Reworking a nanobody against a DUF6908 protein

The target is a DUF6908 domain-containing protein from Pirellulaceae, possibly just one domain of it: MRSLNQKATKTFLKLVDGLDHVGANKKIDNAAGAFMPVCVEIIAEPSQFRNGCFVVAVTHYYESNGDLVTDPEVTFLVTAEKTVFPLTFEQGGVCYRVAAKIENGKIMFDKAAQRDLALFCNDWMANIAEQQDF

The starting nanobody is: QVQLVETGGGLVQAGGSLRLSCAASGNISTFRIMGWYRQAPGKQRELVAAILRYGETFYADSVQGRFTISRDNAKNAVYLQMNSLTPEDTAVYFCNAKQHSWEDDVGRYQYWGQGTQVTVSS

This is the structural model for those sequences.
């Protein structure tokens, strides 16, 4: 799988700083609402997989057509070595892509889709860093 | 499978208050969003209020300052306090819960209650 680049990884690790268990979460809004807040949550610890790994959701929310939807939500595998791999993408409640999945302690992934998601997330983390003054 | 059951609906005079409750059969602490939606006759269903897992709230402009959403993970419930009600608030109110995309192995990541009628008379 393609990981986030070094700059995006640094930003991502700032987003998750202080979170250490499944269910731990925070909201980052350093710009007083000028930009979409960043919602961060540890959502799973993949069992039957290497120790010290988490699955983390990073989400922007917005209101659209009388509903609260994502723009986007991406889930990430974070290893004990602090390497970050994007897994799934959701936008608007209508666009949903599984680029990688963990089953029976093994990673199954679409090589092209997961690479494209990693490239998107590199840009997305750079935008978050600029918007939230990291 | 999570079931959501709304209670607290009924008939109330304009200017009055009402509190809706949504009881869940499953552990609501795992849902990223819980919320209240409403549908008046002949209208599309619309968001009234939502609350994120960490407590951030969102409100429709039409209810801002009058309605308050809250969640109580220990009681497995979400509440909507409705004050200063007007006849335009008359609708069926639905509880909704949304999970993360990671949890959506079966293509269904949200749950709806059956709804409770709120009628505001002038």
């Amino acid at each position: 799988m393609r990981s986030l680049n070094q700059k995006a990884t640094k930003t991502f690790l700032k987003l998750v700083d202080g979170l250490d268990h499944v269910g731990a979460n925070k909201k980052i809004d350093n710009a007083a609402g000028a930009f979409m807040p960043v919602c961060v949550e540890i959502i799973a610890e993949p069992s039957q997989f290497r120790n010290g790994c988490f699955v983390v959701a990073v989400t922007h929310y917005y209101e659209s057509n009388g509903d609260l939807v994502t723009d986007p939500e991406v889930t990430f595998l974070v290893t004990a070595e602090k390497t970050v791999f994007p897994l799934t993408f959701e936008q608007g409640g209508v666009c949903y892509r599984v680029a990688a999945k963990i089953e029976n302690g093994k990673i199954m992934f679409d090589k092209a889709a997961q690479r494209d998601l990693a490239l998107f997330c590199n840009d997305w983390m750079a935008n978050i860093a600029e918007q939230q003054d990291f | 499978q999570v079931q959501l059951v709304e209670t607290g609906g009924g008939l109330v005079q304009a200017g009055g208050s009402l509190r809706l409750s949504c009881a869940a059969s499953g552990n609501i602490s795992t849902f990223r969003i819980m919320g209240w939606y409403r549908q008046a006759p002949g209208k599309q269903r619309e968001l009234v209020a939502a609350i994120l897992r960490y407590g951030e709230t969102f409100y429709a402009d039409s209810v801002q300052g009058r309605f308050t959403i809250s969640r109580d993970n220990a009681k497995n419930a979400v509440y909507l306090q409705m004050n200063s009600l007007t006849p335009e608030d008359t609708a069926v109110y639905f509880c909704n819960a949304k999970q993360h995309s990671w949890e959506d192995d079966v293509g269904r990541y949200q749950y709806w209650g059956q709804g409770t009628q709120v009628t505001v008379s002038s």

The site lies mostly on the target's strands, with a few loop residues. It includes acidic side chains (E41, D67, E73, E90), hydrophobic and aromatic ones (C39, I43, Y61, L68, Y96) and the polar N25 and K27. All structures and binding changes here come from computation, not experiment. Numbering runs sequentially along each chain, with no antibody scheme, and replacements are always in the binder. The starting design, our first running best, has no reliable predicted pose.

The first mutant combines E56R and F58Y in CDR2, where there are no contacts to describe yet. Our model estimates that the pair diminishes binding. The mutant has no reliable pose either, so the structure offers no explanation, and both replacements are dropped.

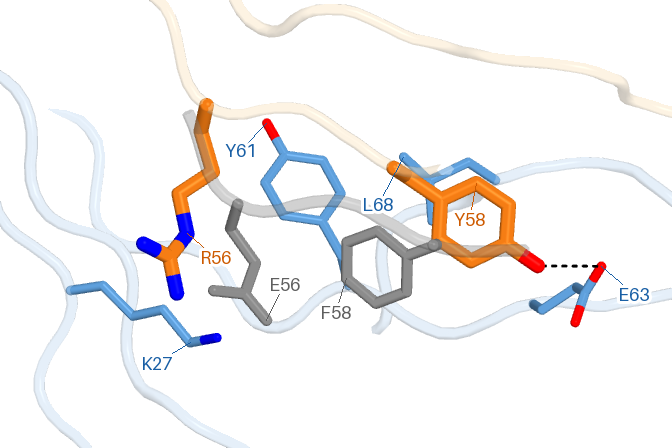
E56R and F58Y near target K27, Y61, E63 and L68, with old side chains gray, new ones orange and target residues blue. Throughout, dashed lines are the polar contacts of just the one model drawn; only those that persist from model to model count as bonds in the text.

Next, again from the starting design, come E56I in CDR2 and D105T and V106L in CDR3. Together they are expected to raise affinity greatly. A definite pose emerges, with I56 resting against target N25, K27 and C39, while T105 and L106 make no lasting contact. Isoleucine plausibly suits the cysteine and the aliphatic stem of the lysine, though losing two negative charges could also help near an acidic surface. All three are carried forward.

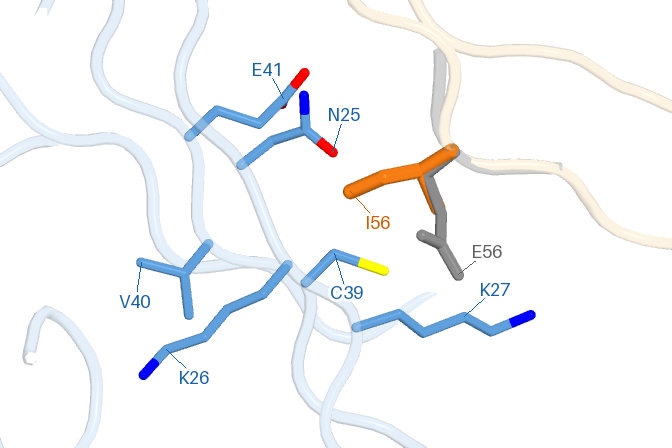
E56I beside target N25, K27, C39 and E41.

Now take R32K, Y54L and H100R. In CDR1, R32 forms salt bridges with target E73 and E90, which H100 in CDR3 only grazes. Y54 in CDR2 lies against target G23, E41 and I43, with a backbone hydrogen bond to N25. Binding-wise, this mutant is predicted to be impaired. K32 keeps both bridges and R100 adds bridges to target E41 and E73, but L54 loses G23, I43 and the hydrogen bond. Extra charge pairing apparently does not make up for the tyrosine, and the running best stands.

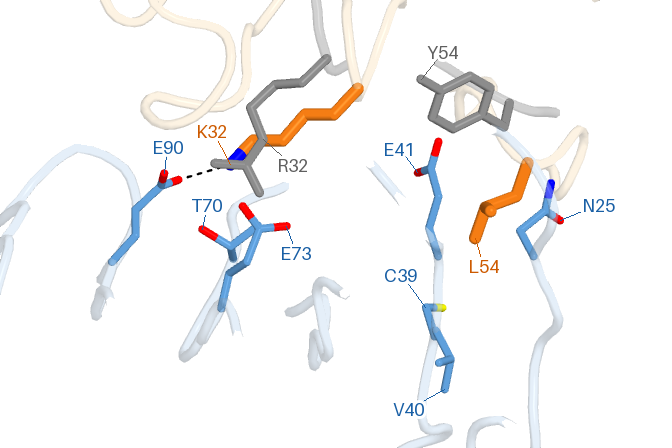
Y54L and R32K with target N25, E41, E73 and E90.

Y54P changes that same tyrosine, while S101I removes a CDR3 serine that hydrogen-bonds to target E90. Built from the running best, this mutant is modelled as much the weaker binder. Neither new residue holds a contact, and the pose shifts, separating binder I56 from target C39 and binder T57 from target K27. Proline lacks both the aromatic ring and a backbone NH, and isoleucine has no hydroxyl, so either could be responsible.

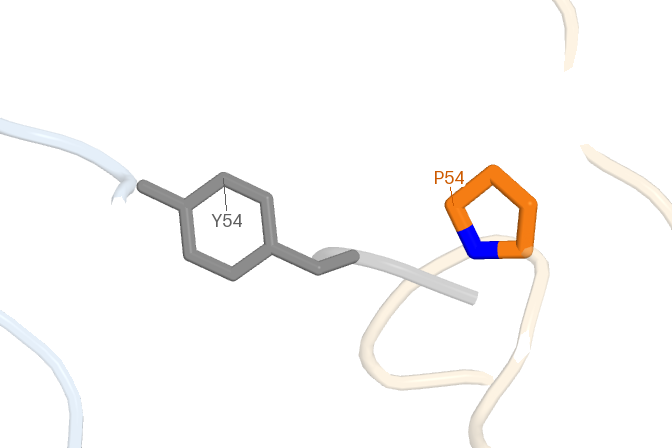
Y54P, with no target residue close enough to draw.

I56Q and F58D alter neighboring CDR2 side chains: I56 touches target N25, K27 and C39, and F58 touches K27, C39, Y61 and L68. On assessment, the mutant is predicted to underperform the running best badly. It no longer settles into a pose, probably because a largely nonpolar patch is a poor home for groups that prefer water.

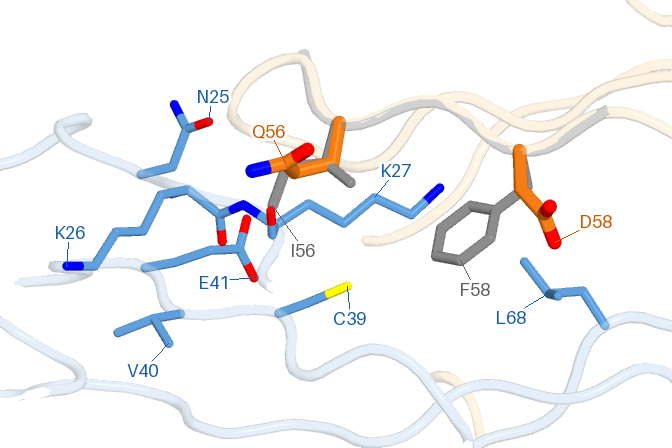
I56Q and F58D with target N25, K27, C39 and L68.

The next mutant carries R32Y, S101Q and Y109F. R32 bridges to target E73 and E90, S101 bonds to E90, and Y109 in CDR3 leans on target G93. Our model estimates that these diminish binding. Y32 touches target T70 and hydrogen-bonds to E90, but no longer engages E73, and Q101 and F109 only skim the surface. Several small losses may be adding up.

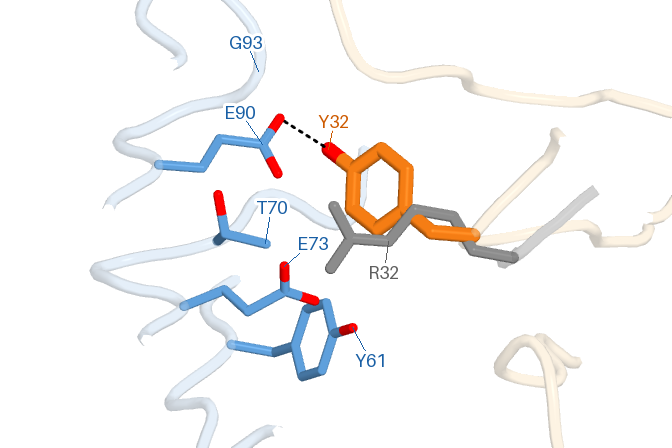
R32Y among target Y61, T70, E73 and E90.

A50R, R53L and Y54G all fall in CDR2. A50 brushes target L68 and R53 brushes E41, while Y54 covers G23, E41 and I43. The set is expected to lower affinity sharply, and no dependable pose remains. Removing the ring, crowding a small position and losing a positive charge near a glutamate are all plausible causes.

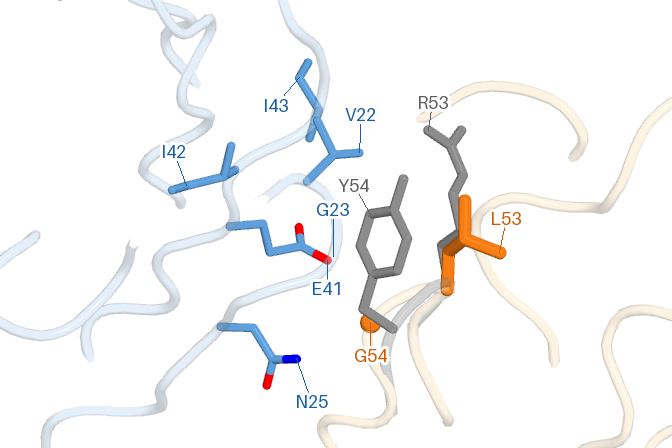
Y54G and R53L near target G23, N25, E41 and I43.

Y54H and W102Y each exchange one aromatic for another, at the tyrosine over target G23, E41 and I43 and at a CDR3 tryptophan lying on target Y96. Binding-wise, the prediction is severe impairment. The pose is lost here too. If position 54 is the cause, a smaller, more polar ring is not enough there.

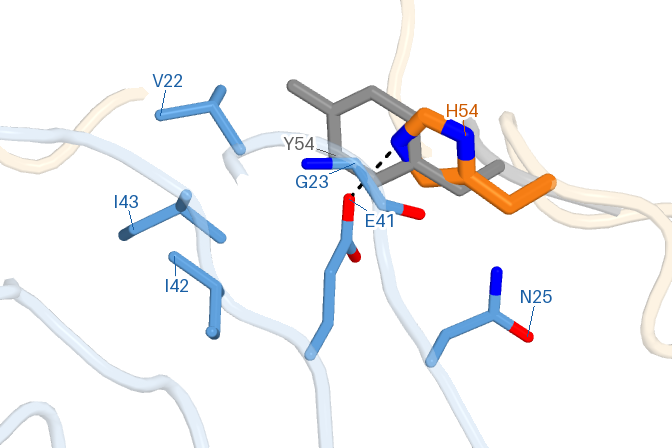
Y54H with target G23, N25, E41 and I43.

Then come L52I and W102Q, where L52 in CDR2 contacts target Y61 and W102 contacts target Y96. This mutant of the running best is computed to be the stronger binder. I52 stays on Y61, Q102 hardly reaches Y96, and binder R53 now forms salt bridges with target E41 and E73. The gain may therefore be indirect, with one or both replacements letting the arginine settle between the acids. Both join the running best.

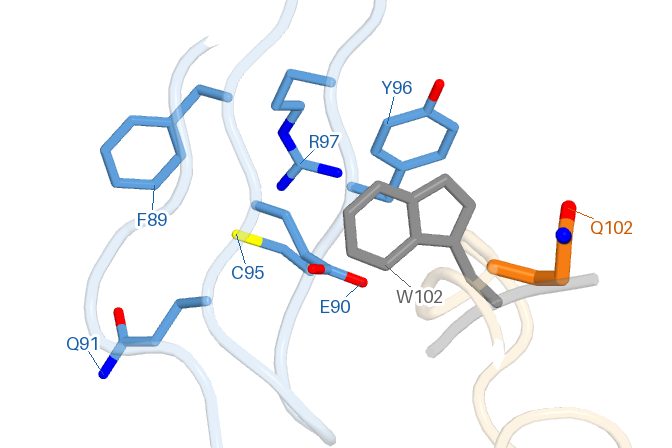
W102Q near target E90, C95 and Y96.

I52L, R53K and I56E change, in turn, the contact with target Y61, the bridges to E41 and E73, and the packing on N25, K27 and C39. Assessed together, they are predicted to fall far short of the running best. No trustworthy pose survives. Leucine at 52 has already been compatible with a pose, so suspicion falls on the glutamate entering a nonpolar contact, or on lysine bridging two acids less well than arginine.

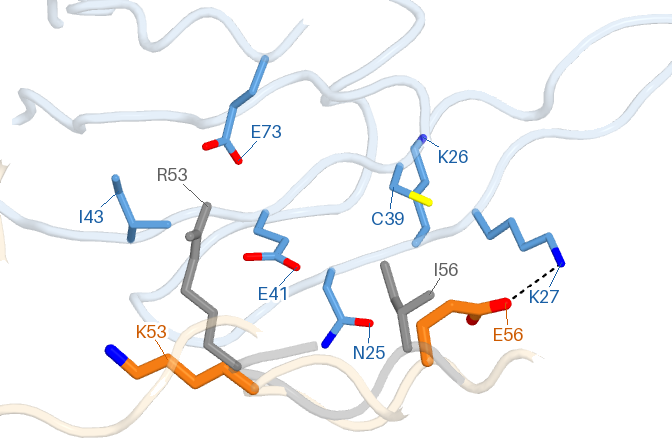
I56E and R53K with target K27, C39, E41 and E73.

Next are I33D, A50P and F58P. I33 in CDR1 sits on target Y61, A50 just reaches L68, and F58 spans K27, Y61 and L68. Our model estimates a large loss of binding. The binder cannot be placed reliably, likely because two hydrophobic contacts go and the prolines may distort the strands around CDR2.

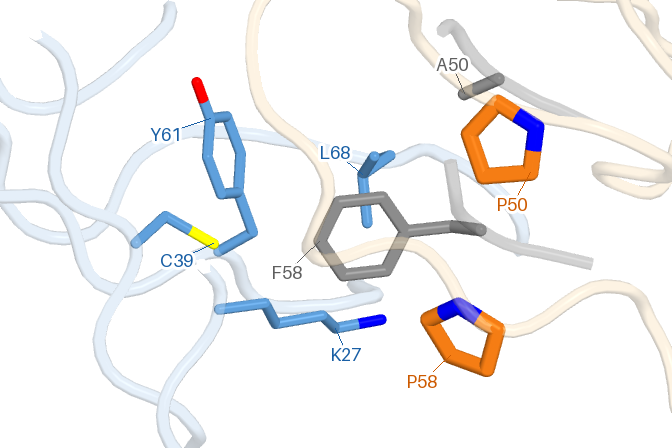
F58P and A50P with target K27, C39, Y61 and L68.

R32S and K98R involve two charged contacts: R32 touches target T70 and bridges to E73 and E90, while K98 in CDR3 bridges to target D67. The pair is expected to lower affinity steeply. Again the pose disappears. Serine is probably too short to reach the acids, and arginine, though still positive, may not fit where lysine does.

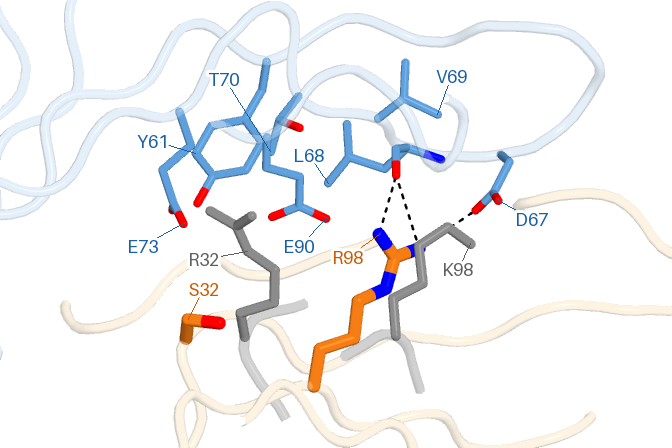
R32S and K98R with target D67, T70, E73 and E90.

R32G removes that same side chain from target T70, E73 and E90, and Y109N replaces the ring on target G92 and G93. Binding-wise, this mutant is modelled as impaired. Neither new residue keeps a contact, which likely explains the decline. Still, the pose survives with no side chain at 32, hinting that K98R contributes to the previous mutant's larger loss.

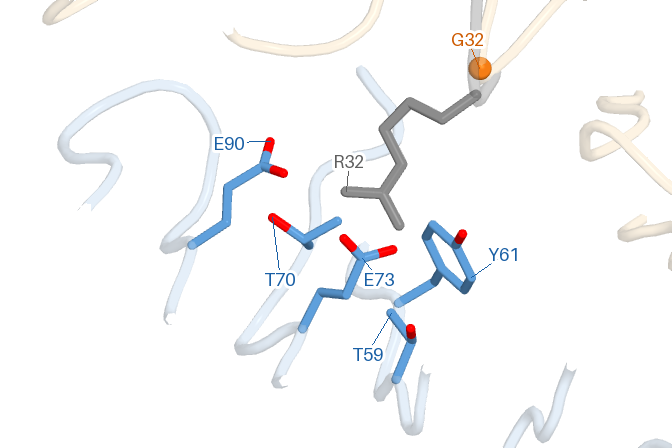
R32G near target Y61, T70, E73 and E90.

K98Y and E103W put aromatics into CDR3, replacing the partner of target D67 and a glutamate with no regular contact. Made from the running best, the mutant is predicted to be a far weaker binder. Y98 hydrogen-bonds to target E90 instead, and W103 finds no partner. The binder's framework Y37 also loses its bond to target D67, and L47 its backbone bond to target G66, suggesting that the lysine helps hold this corner together.

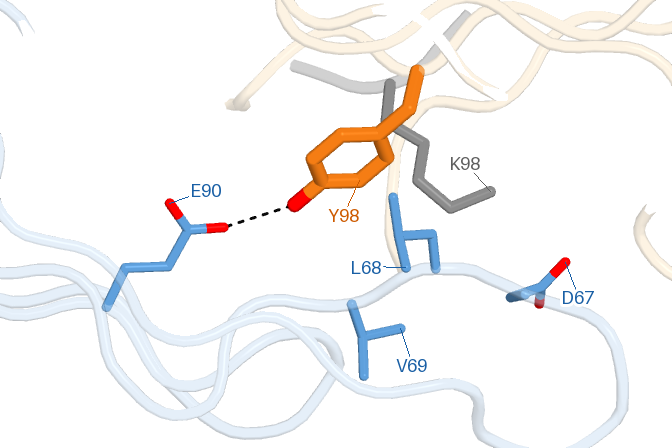
K98Y with target D67, L68, V69 and E90.

R32H and E103M revisit the arginine bridging target E73 and E90 and the unpartnered glutamate. On assessment, this mutant is expected to outperform the running best. H32 hydrogen-bonds to target Y61 and E73 and rests against Y61, and binder L47 picks up target E63. M103 makes no stable contact. A compact polar ring may fit well here, or shedding a negative charge at 103 may help; the two are not separated. Both are carried forward.

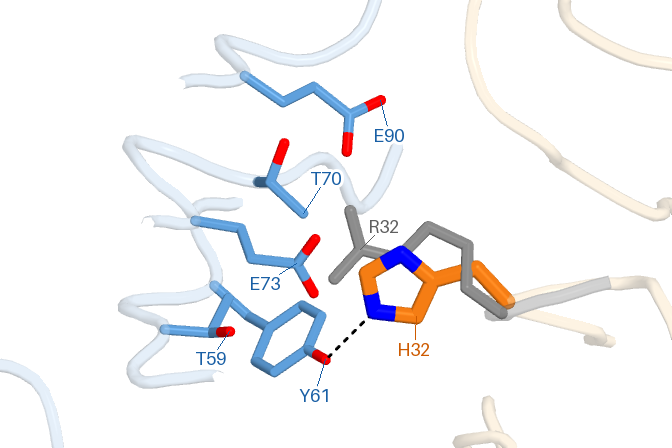
R32H among target Y61, T70, E73 and E90.

K98R now comes with G107E. K98 pairs with target D67, while G107 in CDR3 has no persistent contact. Our model estimates that binding drops heavily. R98 turns to target L68, touching it and bonding to its backbone, so the D67 bridge is gone, and binder Y37 loses its packing on D67 and its bond to L68. Positive charge alone seems insufficient at 98, although E107, which contacts nothing, could also disturb the loop.

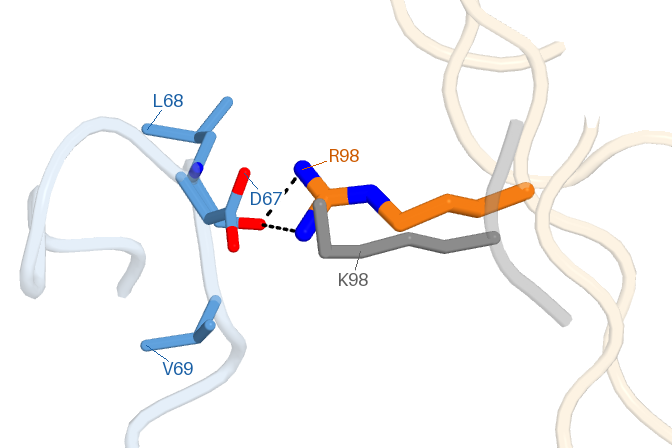
K98R with target D67, L68 and V69.

Y54N and K98R replace the ring on target G23, E41 and I43 and the lysine paired with D67. They are expected to lower affinity drastically, and leave no credible pose. Neither is isolated, but the result agrees with every other mutant at these two positions.

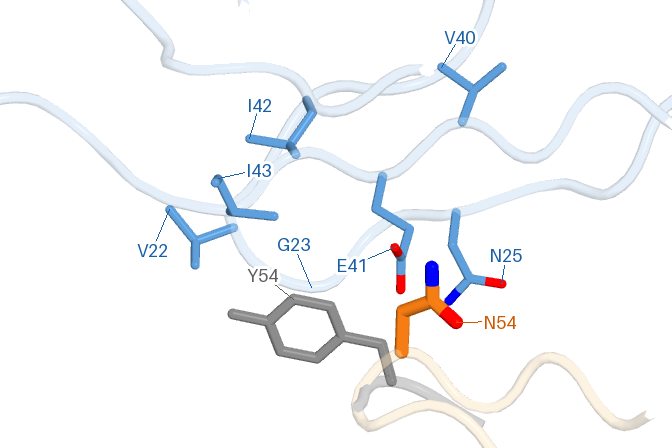
Y54N with target G23, N25, E41 and I43.

The best design overall is the running best that took up R32H and E103M. It also carries L52I, E56I, W102Q, D105T and V106L, has a confidently modelled interface, and is predicted to bind far better than the start: QVQLVETGGGLVQAGGSLRLSCAASGNISTFHIMGWYRQAPGKQRELVAAIIRYGITFYADSVQGRFTISRDNAKNAVYLQMNSLTPEDTAVYFCNAKQHSQMDTLGRYQYWGQGTQVTVSS

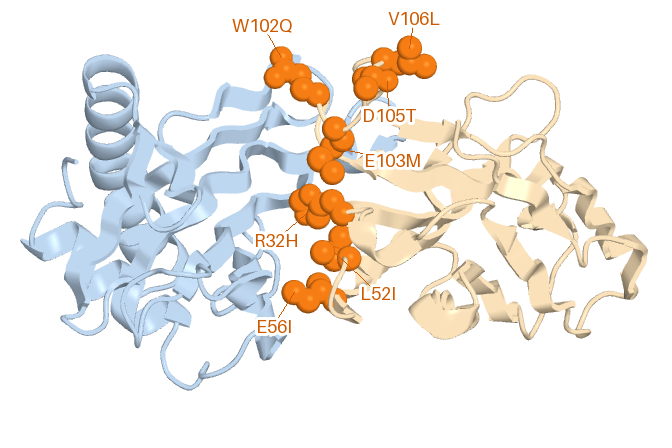
The final complex, with the target pale blue, the binder pale orange and side chains that differ from the start as orange spheres.

So what does this target want? Every mutant has several replacements, so these preferences are inferred. The predictions favor a hydrophobic CDR2 face: tyrosine at 54 over target G23, E41 and I43, isoleucine at 56 on N25, K27 and C39, and phenylalanine at 58 reaching Y61 and L68, with binder I33 and I52 also on target Y61.

Around that face they favor precisely placed polar partners: arginine at 53 for target E41 and E73, histidine at 32 for Y61 and E73, and lysine at 98 for D67. Binder Y37 and L47 support the target's G66 to L68 stretch, and binder H100 and Y109 cover target Y96 and G92 to G93. Positions 102, 103, 105 and 106 make little contact and accept neutral replacements. The predictions argue against replacing Y54 or K98, even with similar residues, against polar or charged groups at 56 and 58, against prolines in CDR2, and against adding salt bridges at the expense of packing.